User: The target is the ATP-dependent DNA helicase RecG from Actinomycetota.

Target sequence: MTATDAVTTRKAWTPIGQVKTRAVETTGGRISYIEVSPHDAPARLTMRVVDPSGAIDCIFLGRRLIAGLEPGATVGVEGRVAPGDDVQVMFNPRYELRLA

Starting binder: DEDYEVKKDLKGKVKLDVEYREEPDMIYFNIWIEYSPKLSDEDKKKLNEIVKKYAGKDMSVIEFNDKLKDLAFLIKTKENVKKLIKELEKLFEQ

Co-folded model of the target and the binder:
């Protein structure tokens, strides 16, 4: 790893508060919490990502654990934005963890 | 193939978006279906039954409003994606 590659970047992130419903957006921030479905429900992992402008929930269907996705990590996400109950959501986004 | 990606509009009744995903822990096809708010109730029921056959319990219905809904799910094999597309084409091509 070179000094210029200590942090992997892809695209500039749209502020979470500015992402548009039904559009494909690239955004990101800090993972504030992870919530997994109960074992007797369909598998899903929900990751709340926050930046100064808001929060978005990333919902990974068919999974309860994804390596490296944990509170405190910084993550970029790309996916189609859907409405949610209190924040917007992305289902099965492409994701990339940032090195600290 | 692993790079199978599809965007189809089935006679203005559904729009299908299939995206290949290769992640460290899983390879799958990410699927998004937009369906017309003017689909008949019978066609909506048939659509949901077809999708449930391939997605099982791992499907989410996304409601933008009373009339505008999408479906999000995953499928793990290219074979099942092709079967899904063929069944959807059959349903809407008449």
């Amino acid at each position: 790893m070179t000094a210029t590659d200590a942090v992997t970047t892809r695209k500039a992130w749209t502020p979470i508060g500015q992402v548009k419903t039904r559009a494909v957006e690239t955004t990101g921030g800090r993972i504030s919490y992870i919530e997994v479905s109960p074992h007797d429900a369909p598998a899903r992992l929900t990751m709340r990502v926050v930046d100064p402008s808001g929060a978005i929930d990333c919902i990974f269907l068919g999974r309860r654990l994804i390596a490296g996705l944990e509170p405190g990590a910084t993550v970029g996400v790309e996916g189609r934005v859907a409405p949610g109950d209190d924040v917007q959501v992305m289902f099965n986004p492409r994701y990339e963890l940032r090195l600290a | 193939d692993e790079d199978y990606e599809v965007k189809k509009d089935l006679k203005g009744k559904v729009k299908l978006d299939v995206e290949y995903r290769e992640e460290p822990d899983m390879i799958y096809f990410n699927i998004w279906i937009e369906y017309s708010p003017k689909l008949s109730d019978e066609d909506k029921k048939k659509l949901n039954e077809i999708v449930k056959k391939y997605a099982g319990k791992d499907m989410s219905v996304i409601e933008f409003n009373d009339k505008l809904k999408d479906l999000a799910f995953l499928i793990k094999t290219k074979e099942n994606v092709k079967k899904l597309i063929k069944e959807l084409e059959k349903l809407f091509e008449q």

All structures and outcomes here are computed predictions, untested by experiment.

The first round is W32F, in binder strand 3, where W32 rests against target R80. Would predicted binding be unaffected?

Advisor: No, it would drop. F32 still meets R80 and also touches target F91, so the larger tryptophan ring probably just fills this spot better. W32 stays.

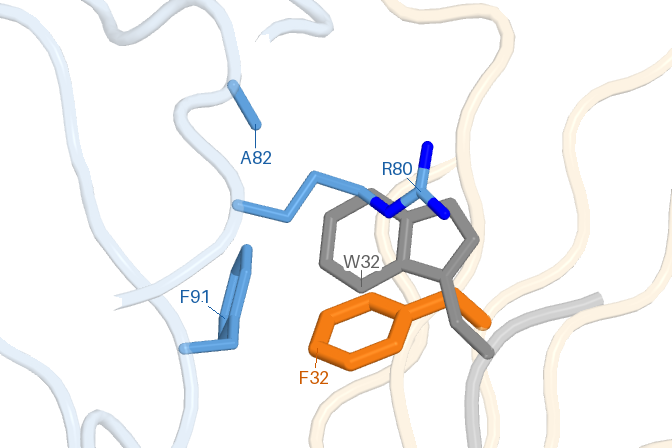
W32F beside target R80, A82 and F91, with the old side chain gray, the new one orange and target residues blue. Throughout, dashed lines are the polar contacts of just the one model drawn; the discussion ignores those that don't recur across predictions.

User: Judge Y20H, in strand 2, where Y20 only grazes target R94. Does predicted binding drop?

Advisor: No, it holds steady. H20 makes the same glancing contact, suggesting that neither ring contributes much. The working design keeps Y20.

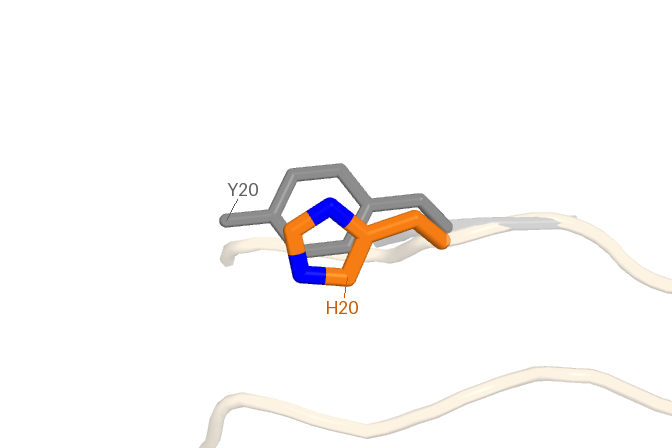
Y20H, with no target residue near enough to show.

User: In strand 2, E19 forms a salt bridge with target R94. Is E19W predicted to outperform the working design?

Advisor: No, it underperforms badly and is discarded. The complex cannot be modelled reliably, so there are no new contacts to interpret. Replacing a complementary charge with a bulky ring may be the cause.

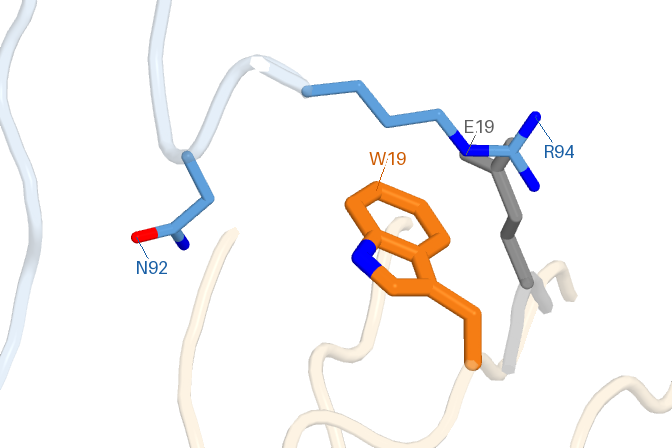
E19W with target N92 and R94.

User: Binder loop residue D25 hydrogen-bonds to the backbone of target A67. Is D25E a predicted improvement?

Advisor: Yes, and it joins the working design. E25 lies against target R63 and forms a salt bridge with it, while binder Y28 gains a hydrogen bond to the same arginine. The extra methylene may help the acid reach R63 in this design.

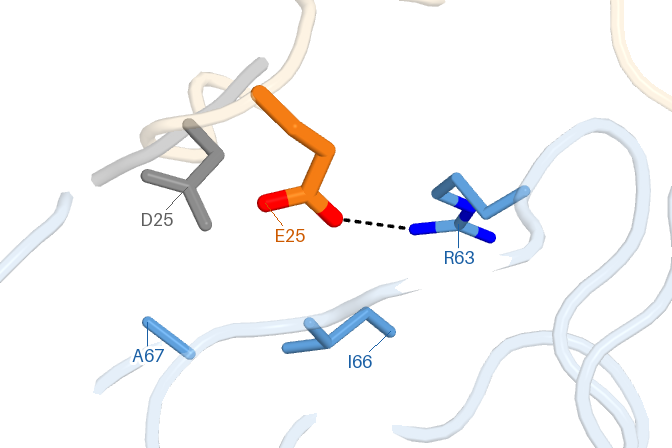
D25E with target R63, I66 and A67.

User: D70, in strand 5, pairs with the charge of target R22. Would D70Y leave predicted binding unchanged?

Advisor: No, it would fall, so D70 stays. Y70 contacts target A82, P83 and F91 and hydrogen-bonds to the P83 backbone. However, the binder shifts, and its E34 loses a salt bridge to target R80. The new packing apparently cannot repay the lost charge pairs.

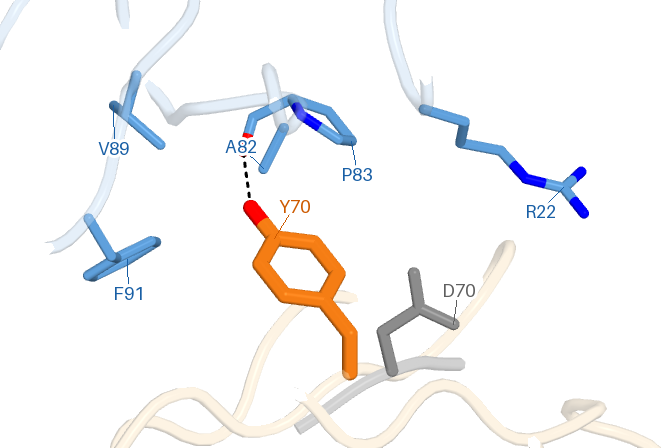
D70Y with target R22, A82, P83 and F91.

User: Binder loop residue D58 just brushes target L61 and G62. Does modelled binding drop with D58Q?

Advisor: Yes, it drops. Q58 hydrogen-bonds to the backbone of target A43 and G62, but binder Y28 loses its hydrogen bond to target R63, and binder I62 leaves target P83. Those losses may outweigh the gain, and D58 remains.

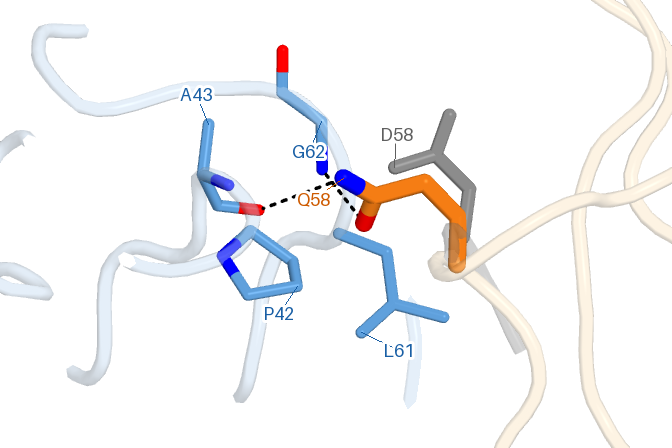
D58Q with target A43, L61 and G62.

User: R21, in strand 2, hydrogen-bonds to the backbone of target N92 and lies against target R94 despite their like charges. Should R21M outperform the working design?

Advisor: No, it is predicted to do far worse, so R21 stays. M21 keeps the packing and removes the like charge, but its side chain cannot donate the hydrogen bond. That bond seems to matter more than any repulsion.

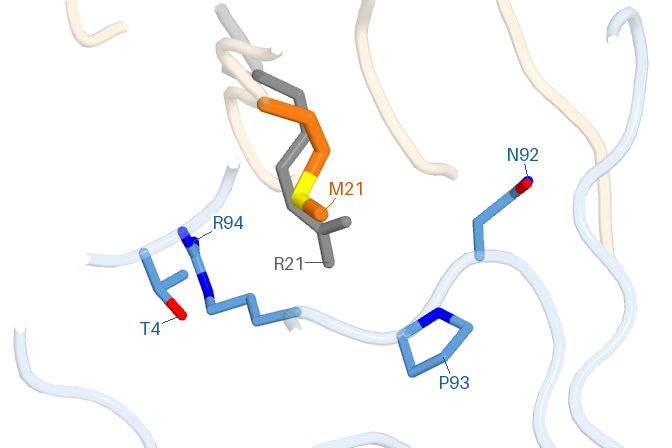
R21M with target N92, P93 and R94.

User: E34, in strand 3, rests on target R22 and forms salt bridges with it and R80. Is E34R a predicted improvement?

Advisor: No, it is a step backward and is set aside. R34 still touches R22 but puts positive charge near both arginines, probably turning attraction into repulsion. Binder Y28 also loses its hydrogen bond to target R63.

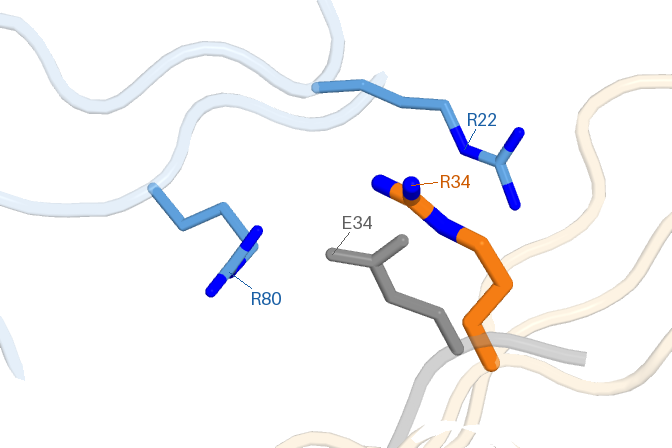
E34R with target R22 and R80.

User: E23, in strand 2, forms a salt bridge with target R63. Would E23D leave computed binding unaffected?

Advisor: Yes, essentially. D23 keeps the bridge and touches target Y95, so either acid seems to serve. New hydrogen bonds from binder E25 and S60 to target Y95 and R44, respectively, bring no evident benefit. E23 is retained.

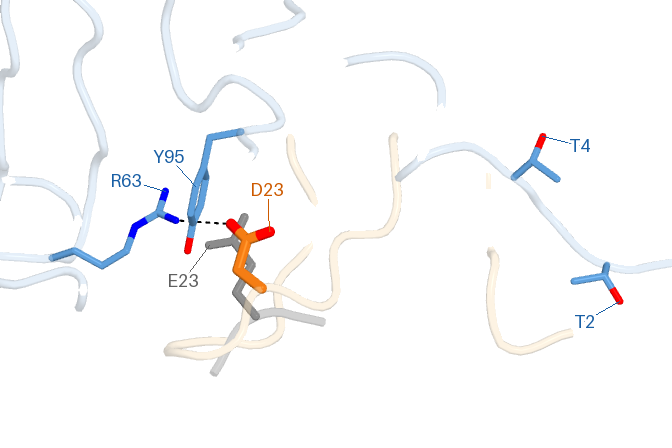
E23D with target R63 and Y95.

User: Judge E19Y, again replacing the strand 2 partner of target R94. Does predicted binding drop?

Advisor: Yes, sharply, and E19 stays. Y19 settles against target V24 and R80, while binder N30 rearranges its contacts around target N92. As with tryptophan, a large neutral ring seems a poor replacement for this acid.

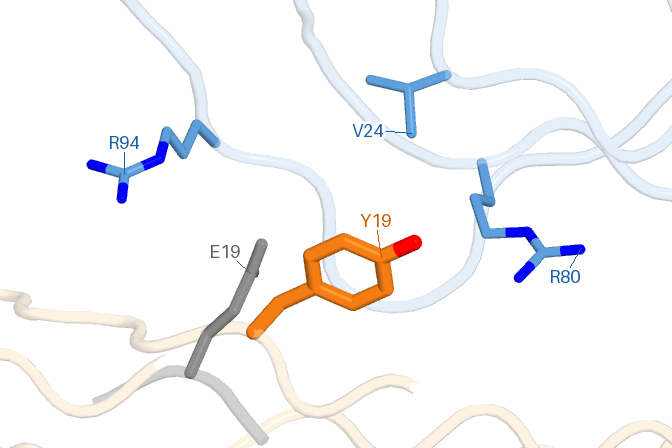
E19Y with target V24, R80 and R94.

User: E19R+E25R+Y28D changes that same acid, plus loop residue E25 and strand 3 residue Y28, which both hold target R63. Is it expected to outperform the working design?

Advisor: No, it falls far short and is rejected. R19 pairs with target E78 but sits near the positive R94. R25 has no stable contact, and D28 scarcely reaches R63. Poorer charge matching is a plausible cause, though the blame cannot be divided among the three.

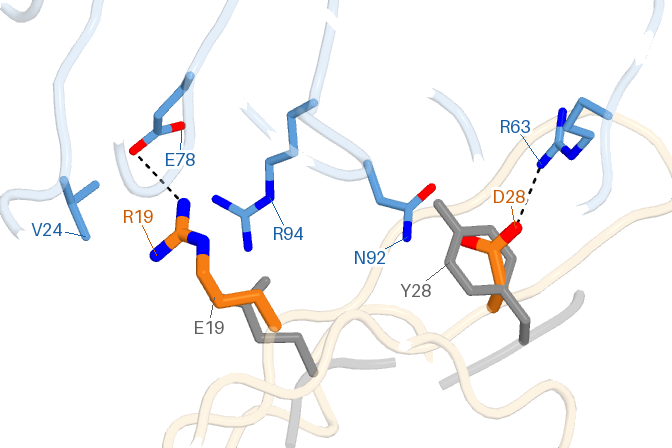
E19R+Y28D with target R63, E78 and R94.

User: E34Y+E63L+D70W spans strands 3, 4 and 5. E34 bridges to target R22 and R80, E63 skims target P83, and D70 bridges to R22. Is it a predicted improvement?

Advisor: No, it is a large step backward, and none is kept. Y34 rests on R22, L63 makes no lasting contact, and W70 meets target A82, P83 and V89, hydrogen-bonding to the P83 backbone. The binder shifts, and its M26 and Y28 leave target R63. Removing the acids facing the arginines probably contributes.

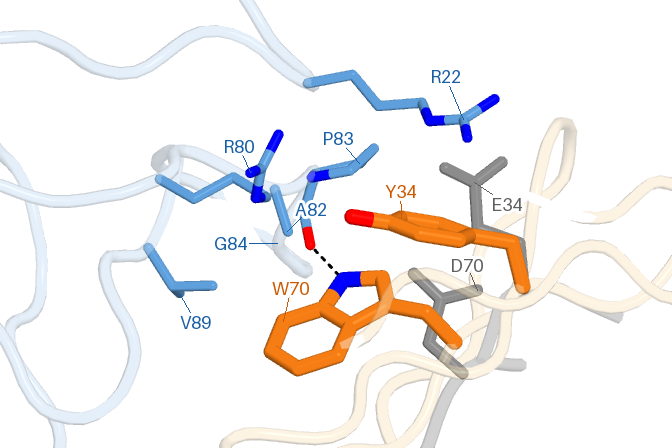
E34Y+D70W with target R22, R80 and P83, the old binder overlaid on the new pose.

User: In strand 2, D17 pairs with target R80; loop residue E25 pairs with target R63; and L74, in strand 5, touches target L61. Would D17E+E25D+L74I leave predicted binding unaffected?

Advisor: No, it would rise, and all three enter the working design. E17 keeps the R80 bridge, and the restored D25 now bridges to R63, so that pairing does not require glutamate. I74 only skims target L61, G62 and N92. Binder E23 and Y28 trade R63 for hydrogen bonds to target Y95 and N92, respectively. This redistribution may help, but no single substitution can be credited.

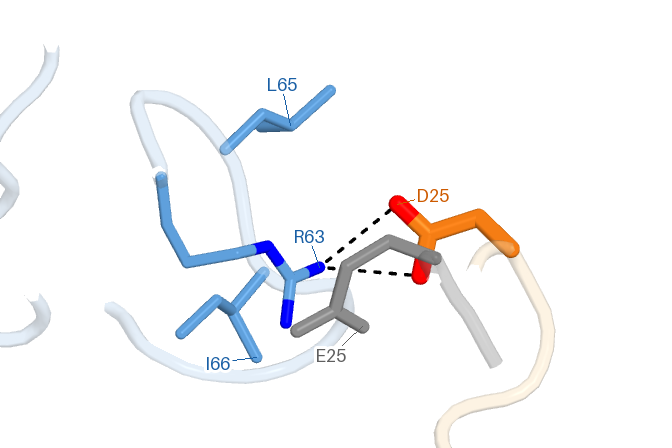
E25D with target R63, L65 and I66.

User: Judge I62N, in strand 4, where I62 nestles against target A82, P83 and F91. Does modelled binding drop?

Advisor: Yes, steeply, so it is discarded. N62 makes no persistent contact. A polar amide is probably ill suited to covering this hydrophobic patch.

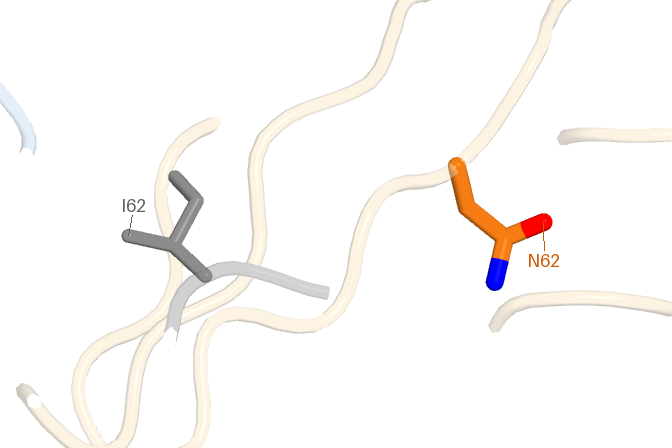
I62N, with the old binder overlaid on the new pose and no target residue near enough to show.

User: E17 pairs with target R80, S60 in strand 4 touches target F91, and I74 grazes target L61, G62 and N92. Is E17Y+S60Y+I74Y predicted to outperform the working design?

Advisor: No, it does far worse and is dropped. Each ring finds target residues to lean on: Y17 on R80, Y60 on R44 and F91, and Y74 on L61 and G62. But position 17 loses its salt bridge, and binder E23 and Y28 switch back to target R63. Lost charge, added bulk or both could be responsible.

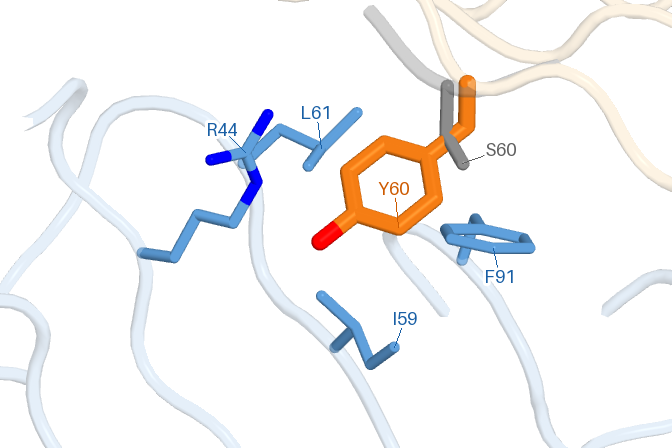
S60Y with target R44, L61 and F91.

User: I62V shortens the strand 4 side chain lying on target A82, P83 and F91. Is it a predicted improvement?

Advisor: Yes, and it is carried forward. V62 keeps A82 and F91 but gives up P83, while binder I74 settles against target N92. Unlike asparagine, valine remains hydrophobic and beta-branched, and its smaller size may let the strands seat better.

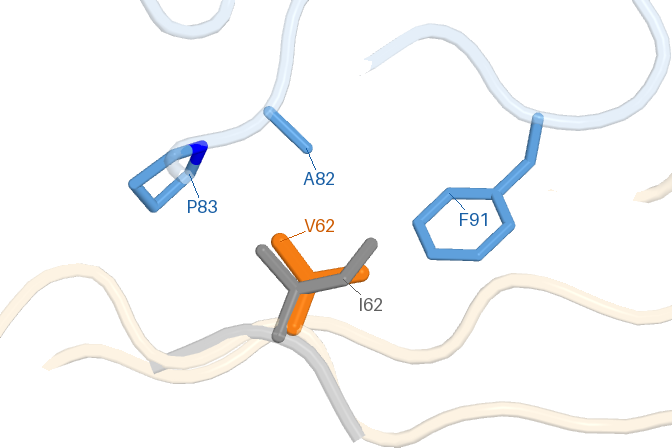
I62V with target A82, P83 and F91.

User: With V62 in place, binder D70 still bridges to target R22. Would D70Y now leave predicted binding unchanged?

Advisor: No, it would fall a long way, so D70 stays. This time Y70 hydrogen-bonds to R22 and leans on target R80, and binder E34 again loses its R80 bridge. The ring lands differently, which points to the lost salt bridges as the shared problem.

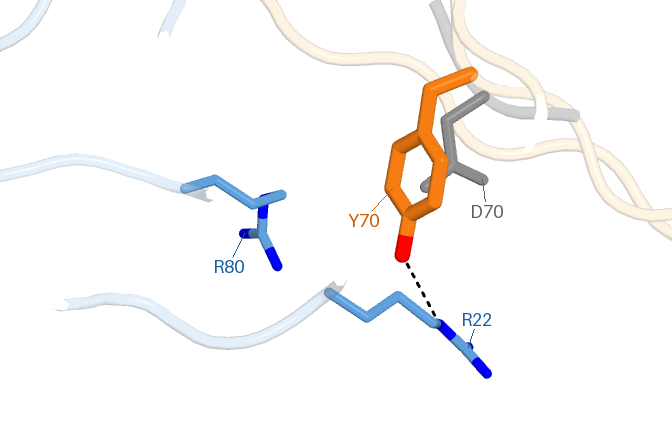
D70Y with target R22 and R80.

User: Binder Y28 touches and hydrogen-bonds to target N92, W32 rests on target R80, and D70 pairs with target R22. Is Y28F+W32F+D70Y expected to outperform the working design?

Advisor: No, it underperforms by a wide margin and is rejected. F28 touches N92 without the hydrogen bond, and F32 meets target R80 and A82. Y70 returns to target A82, P83 and F91 as the binder shifts. W32F and D70Y each hurt alone and probably contribute here, while the effect of Y28F is unresolved.

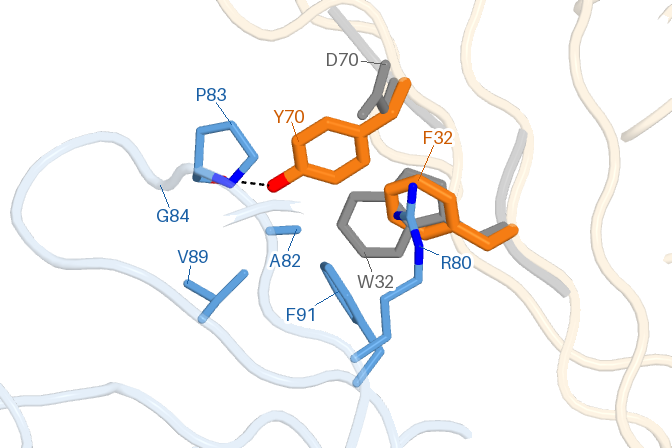
W32F+D70Y with target R80, A82, P83 and F91, the old binder overlaid on the new pose.

User: Which design comes out best overall?

Advisor: The one carrying D17E+I62V+L74I, with position 25 back at aspartate. It is predicted to bind far better than the start, with a confidently modelled interface.

Final binder: DEDYEVKKDLKGKVKLEVEYREEPDMIYFNIWIEYSPKLSDEDKKKLNEIVKKYAGKDMSVVEFNDKLKDLAFIIKTKENVKKLIKELEKLFEQ

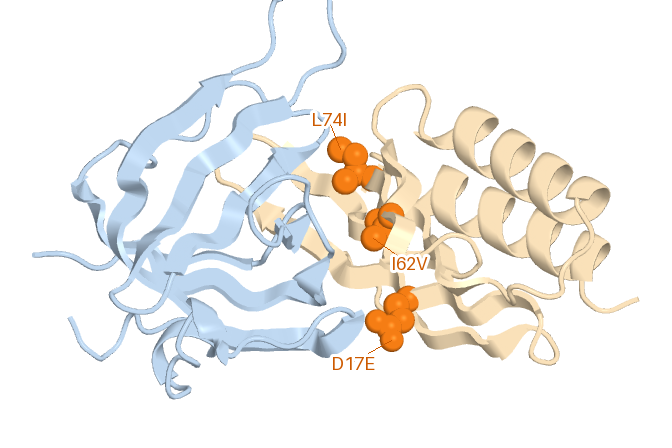
The final complex, with the target pale blue, the binder pale orange and the side chains changed from the start as orange spheres.

User: What does this target want from a binder?

Advisor: The predictions favor acids facing the target's arginines: binder E34 and D70 at R22, E17 and E34 at R80, and D25 at R63. Either acid appears workable at binder positions 17, 23 and 25. Keeping E19 is also favored, although binder E5 supplies the bridge to target R94 in the final design, so that bridge may not fully explain its value.

They also favor a compact hydrophobic residue at binder position 62, with valine the best tried, against target A82 and F91. Binder W32 is preferred on target R80, as is R21 with its hydrogen bond to the backbone of target N92.

They disfavor asparagine at position 62 and replacing the arginine-facing acids with positive or bulky aromatic side chains, even when those make new contacts.